# Nanobody replacements against a cyclic-phosphate processing Receiver domain-containing protein

The starting design is a nanobody (VHH) that sits against a mostly helical face of its target, a cyclic-phosphate processing Receiver domain-containing protein. Every structure and binding effect described here is computed, and none is measured.

Target sequence: MKLYLDDVRDLPDDSFTLVRSYEEAVLFVKDNGIPPFISFDHDLGVDENENLLPTGYDFAKWLVDMDMDNIYKFPENFTFHVHSANPVGKANIEGYLNNYLKSR

Starting design: EVQLVESGGGVVQPGGSLRLSCAASGFTFSDYNMEWVRQAPGKGPEWVSSIFARRGEKLYADSVKGRFTISRDNSKNTLYLQMNSLRPEDTALYYCARGYGSAGDDGYPEPYYSSQGTLVTVSS

Numbering is sequential along each chain and follows no antibody scheme. Binder Trp47, Phe52 and Leu59 rest on a surface that includes target Tyr57, Val64, Met68, Tyr96 and Tyr100. Binder Glu35, Arg54 and Asp106 form salt bridges with target Lys61, Asp69 and Lys30, respectively. Each mutant is compared with the parent sequence, meaning the best design up to that point.

## Glu35Gln

Binder Glu35, in CDR1, pairs with target Lys61. Replacing it with glutamine is predicted to be very damaging. The mutant has no reliable bound pose. Glutamine keeps the size but drops the charge, so the lost salt bridge is the likely cause.

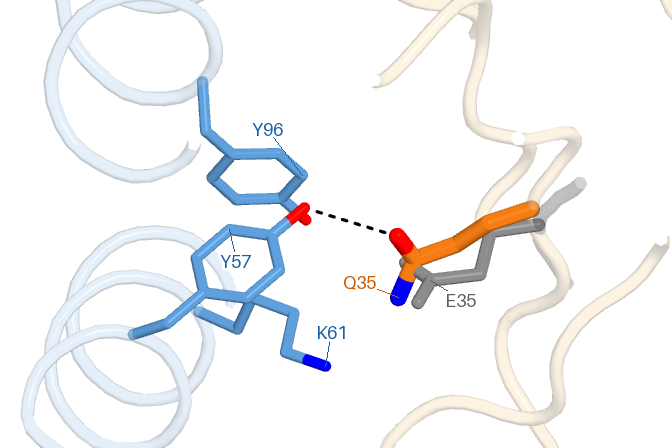
Glu35Gln with target Tyr57, Lys61 and Tyr96; close-ups show the old side chain in gray, the new one in orange and target residues in blue. Each close-up shows one of several predicted models, with close polar atoms joined by dashes; only those that persist from model to model count as bonds in the text.

## Ala103Glu and Pro109Val

Binder Ala103 touches target Asp69 and hydrogen-bonds to it through the backbone, while binder Pro109 lies against target Tyr22, Pro54 and Asp58. With glutamate and valine in their places, predicted binding is reduced. Neither new residue keeps a stable contact. Repulsion from Asp69 or loss of the proline's packing could be responsible.

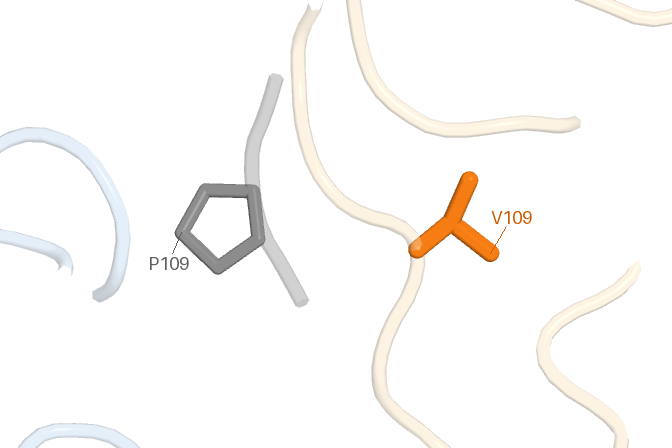
Pro109Val, with the old binder laid onto the new pose and no target residue near enough to draw.

## Asn33His

Binder Asn33, in CDR1, hydrogen-bonds to target Asp65. Histidine here is predicted to be harmful. The complex cannot be modelled with confidence, but the larger ring may be unable to reproduce the amide's bonding geometry.

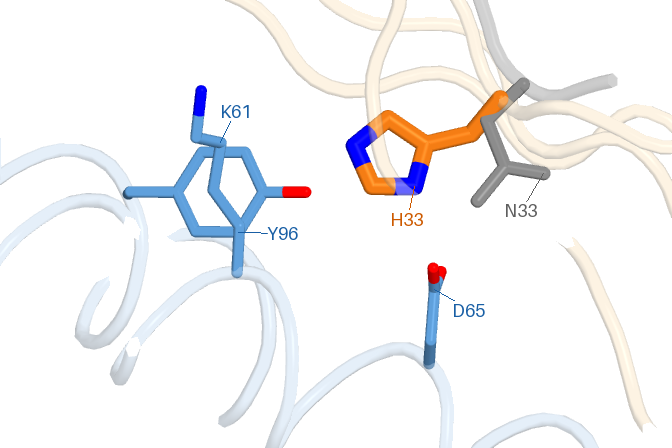
Asn33His with target Lys61, Asp65 and Tyr96.

## Glu35Leu and Gly104Lys

This mutant replaces binder Glu35, the partner of target Lys61, and binder Gly104, which only grazes target Ile71. Predicted binding is greatly reduced, and no dependable pose emerges. Leucine cannot form the salt bridge, which fits the glutamine result, although the added lysine may contribute.

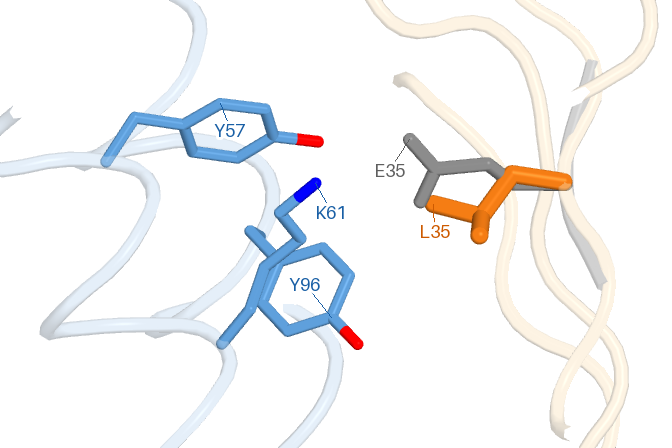
Glu35Leu, laid onto the earlier design's pose, with target Tyr57, Lys61 and Tyr96.

## Glu57Phe and Tyr100Gly

Binder Glu57, in CDR2, rests on target Met68. Binder Tyr100 hydrogen-bonds to target Tyr22 and lies against Lys61, Trp62 and Asp65. Changing them to phenylalanine and glycine is predicted to be highly advantageous, and this mutant becomes the parent sequence.

Phe57 keeps the Met68 contact and also reaches target Tyr100 and Ser103. An aromatic ring plausibly suits this largely nonpolar patch better than a carboxylate, which is costly to bury. Gly100 merely brushes target Asp65, so the old tyrosine's contacts are dispensable in this combination, and removing it might relieve crowding. Since the replacements come together, neither can take the credit alone.

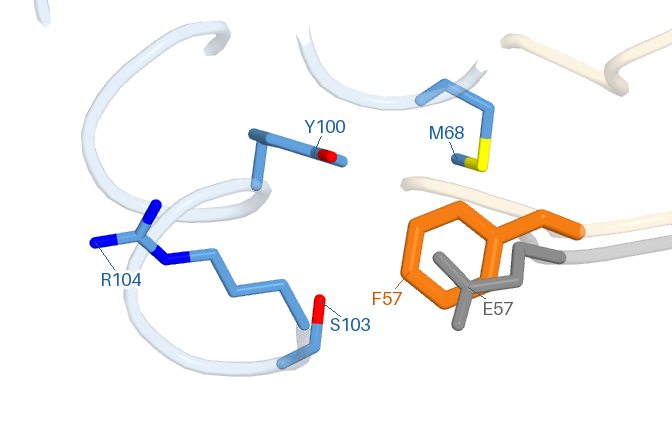
Glu57Phe with target Met68, Tyr100, Ser103 and Arg104.

## Glu35Trp

In the new parent sequence, binder Glu35 hydrogen-bonds to target Tyr57 as well as pairing with Lys61. Tryptophan in its place is predicted to be severely damaging. No credible pose results, probably because the charge pair is gone and a bulky ring must fit where the carboxylate sat.

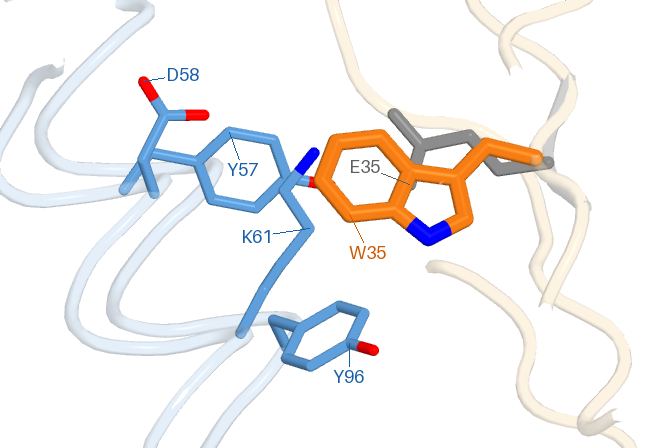
Glu35Trp, laid onto the earlier design's pose, with target Tyr57, Asp58, Lys61 and Tyr96.

## Asn33His and Pro111Arg

Binder Asn33 still bonds to target Asp65, whereas binder Pro111 has no lasting target contact. Histidine and arginine at these positions are predicted to be very harmful. His33 only skims target Asp65 and Tyr96, without the hydrogen bond, and Arg111 finds no stable partner. The missing bond fits the earlier histidine result, and removing a proline may also loosen the binder's loop.

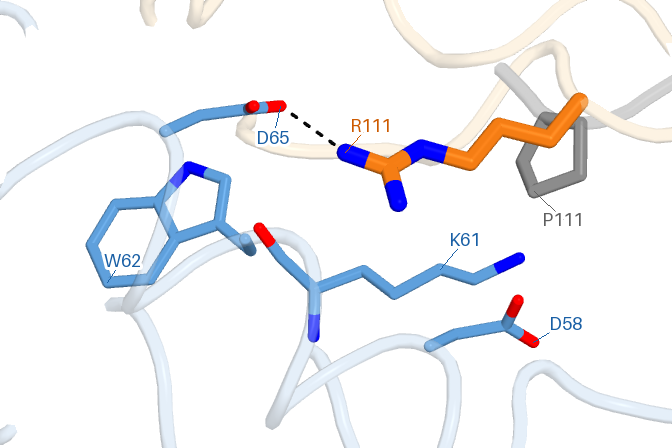
Pro111Arg with target Asp58, Lys61, Trp62 and Asp65.

## Ala103Leu and Pro109Val

Binder Ala103 has no persistent contact in this parent sequence, while Pro109 still sits on target Tyr22, Pro54 and Asp58. Predicted binding is reduced when they become leucine and valine.

Neither new side chain settles on the target. Nearby, binder Gly107 loses its backbone hydrogen bond to target Tyr22, and binder Tyr108 trades contact with target Glu23 for Tyr22. Both mutants containing Pro109Val fare worse, which suggests that the rigid proline helps seat this loop, though that replacement is never tested alone.

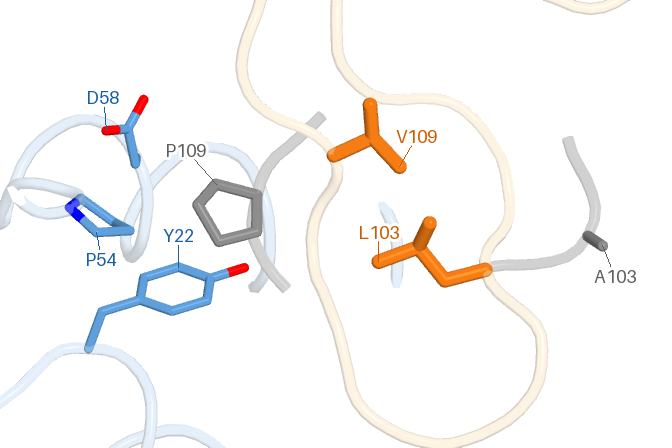
Pro109Val and Ala103Leu with target Tyr22, Pro54 and Asp58.

## Phe57Met

Binder Phe57 covers target Met68, Tyr100 and Ser103. Methionine is predicted to be tolerated, with no clear gain, so the parent sequence keeps phenylalanine. Met57 touches the same residues, while binder Pro109 loses contact with target Asp58. The patch seems to accept a sizeable hydrophobic side chain whether or not it is aromatic.

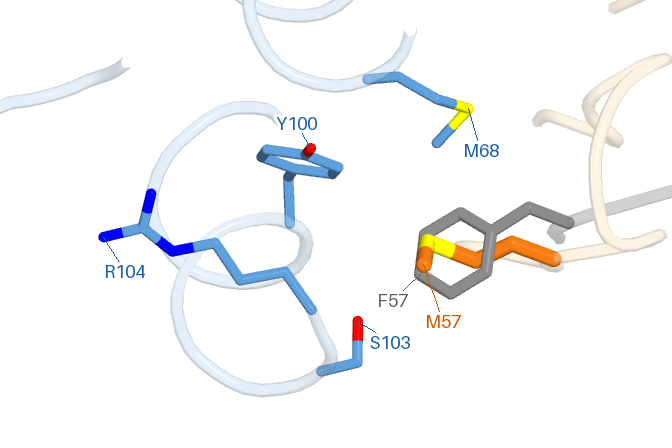
Phe57Met with target Met68, Tyr100, Ser103 and Arg104.

## Gly107Ser and Tyr113Ser

Binder Gly107 makes a backbone hydrogen bond to target Tyr22, and binder Tyr113 has no regular partner on the target. With serine at both positions, predicted binding is essentially unchanged, and the pair is not carried forward. Ser107 makes only glancing contact with Tyr22, and Ser113 remains unengaged. The backbone bond therefore appears to contribute little.

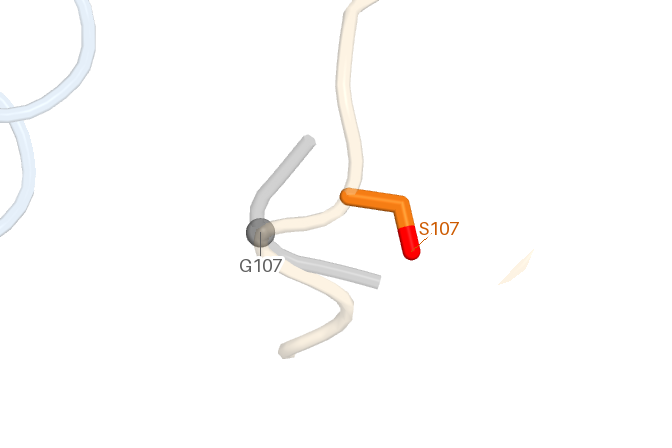
Gly107Ser, with the old binder laid onto the new pose and no target residue within drawing distance.

## Tyr108Arg

Binder Tyr108 leans on target Glu23 and Pro54. Arginine here is predicted to be harmless, but the parent sequence stays as it is. Arg108 holds no stable contact, and the bond from binder Gly107 to target Tyr22 disappears. The tyrosine's packing is apparently not essential.

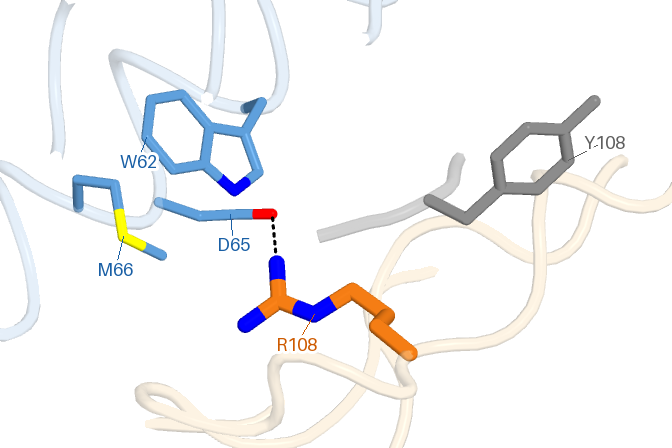
Tyr108Arg, with the old binder laid onto the new pose, beside target Trp62, Asp65 and Met66.

## Phe57Asn and Leu59Val

In CDR2, binder Phe57 contacts target Met68, Tyr100 and Ser103, and binder Leu59 contacts target Tyr96, Asn99 and Tyr100. Replacing them with asparagine and valine is predicted to be highly damaging. The binder can no longer be placed reliably. A small polar residue and a shorter branched one probably leave the nonpolar patch poorly covered, although their separate effects are unknown.

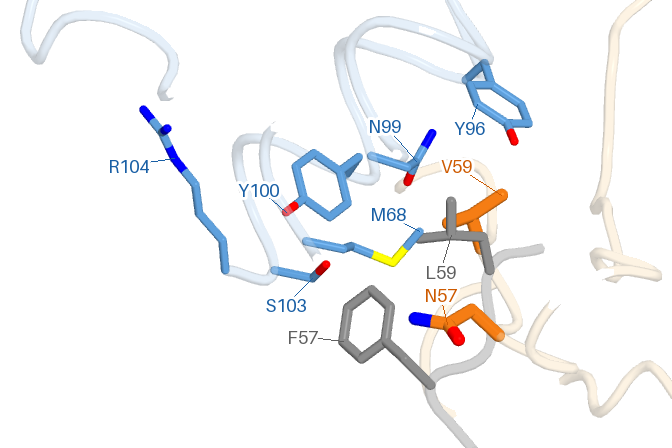
Leu59Val and Phe57Asn with target Met68, Tyr96, Asn99, Tyr100, Ser103 and Arg104.

## Tyr108Lys

Lysine now replaces binder Tyr108, the ring beside target Glu23 and Pro54. Predicted binding is reduced. Lys108 just grazes target Tyr22, and binder Pro109 loses contact with target Asp58. The contacts do not explain why lysine fares worse than arginine, especially as Phe57Met loses the same Asp58 contact at no evident cost.

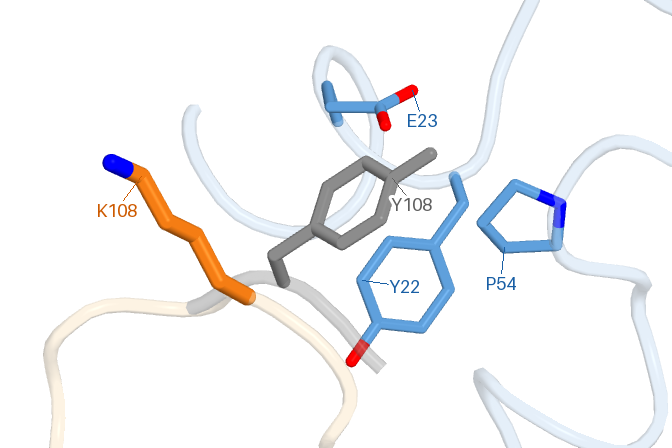
Tyr108Lys with target Tyr22, Glu23 and Pro54.

## Leu59Phe and Pro109Ile

Binder Leu59 lies among target Tyr96, Asn99 and Tyr100, and binder Pro109 meets target Tyr22, Pro54 and Asp58. Phenylalanine and isoleucine together are predicted to be very harmful. There is no trustworthy pose to inspect. The ring may be too large for the leucine's site, and isoleucine may disturb the loop as valine seems to, but either could dominate.

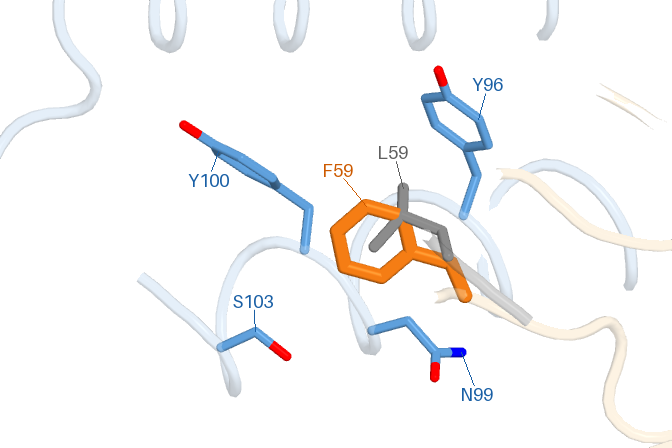
Leu59Phe with target Tyr96, Asn99, Tyr100 and Ser103.

## Glu35Asn and Ser50Asn

Binder Glu35 engages target Tyr57 and Lys61, while binder Ser50, in CDR2, lightly touches target Tyr96. Asparagine at both positions sharply reduces predicted binding and leaves the pose uncertain. Like the other replacements at position 35, asparagine removes the negative charge, which is the simplest explanation. An added cost from Ser50Asn cannot be excluded.

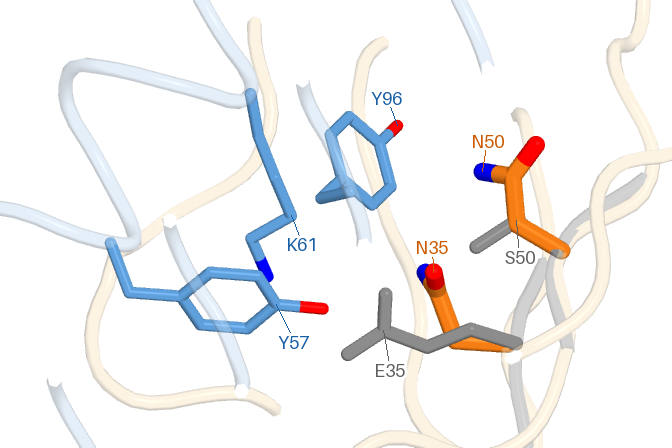
Glu35Asn and Ser50Asn, laid onto the earlier design's pose, with target Tyr57, Lys61 and Tyr96.

## Ala53Tyr

Binder Ala53, in CDR2, makes no sustained contact with the target. Tyrosine here is predicted to be helpful, and the replacement is carried forward. Tyr53 hydrogen-bonds to target Asp69, which also pairs with binder Arg54. The longer side chain probably helps by reaching a carboxylate that alanine cannot, while leaving the salt bridge intact.

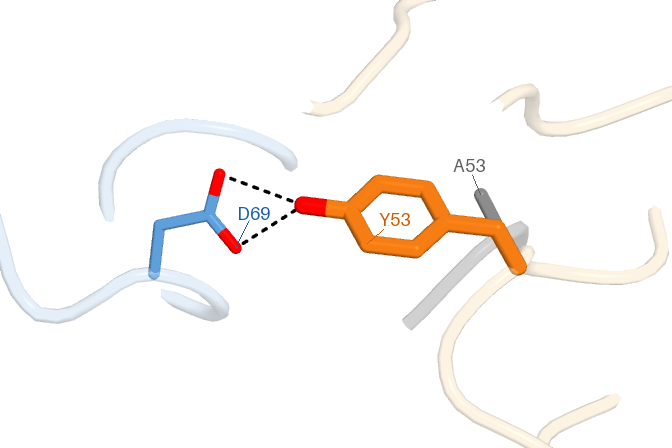
Ala53Tyr with target Asp69.

## The design with Ala53Tyr, Glu57Phe and Tyr100Gly

The best design in the series carries these three replacements, and its predicted binding is greatly improved over the start. Its interface is modelled with confidence.

Final design: EVQLVESGGGVVQPGGSLRLSCAASGFTFSDYNMEWVRQAPGKGPEWVSSIFYRRGFKLYADSVKGRFTISRDNSKNTLYLQMNSLRPEDTALYYCARGGGSAGDDGYPEPYYSSQGTLVTVSS

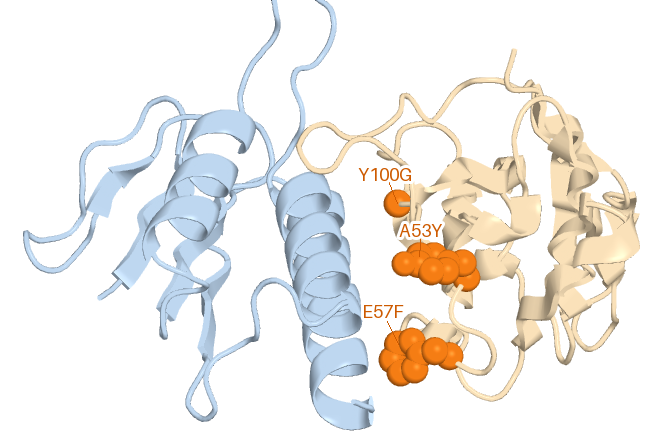
The whole final complex, with the target in pale blue, the binder in pale orange and the side chains that differ from the start as orange spheres.

## What this target wants from a binder

The predictions most consistently favor glutamate at binder position 35, facing target Lys61 and Tyr57. Every mutant lacking it fares far worse, even with the similarly shaped glutamine. They also favor asparagine over histidine at 33, opposite target Asp65, and a hydrogen-bonding tyrosine at 53, opposite target Asp69.

Over target Met68, Tyr96 and Tyr100, the favored arrangement is phenylalanine or methionine at binder position 57 and leucine at 59. Elsewhere in the binder, glycine at 100 accompanies the largest predicted gain, with its own share unknown. Proline at 109 appears worth keeping against target Tyr22 and Pro54, although the evidence for both 59 and 109 comes from paired replacements. Binder Trp47, Phe52, Arg54 and Asp106 also form part of the modelled interface, but their importance is untested.

Binder positions 107 and 113 accept serine, and 108 accepts arginine but suffers with lysine. Above all, the predictions argue against removing the charge at 35, putting histidine at 33, replacing the proline at 109, or making the hydrophobic pair at 57 and 59 smaller and more polar.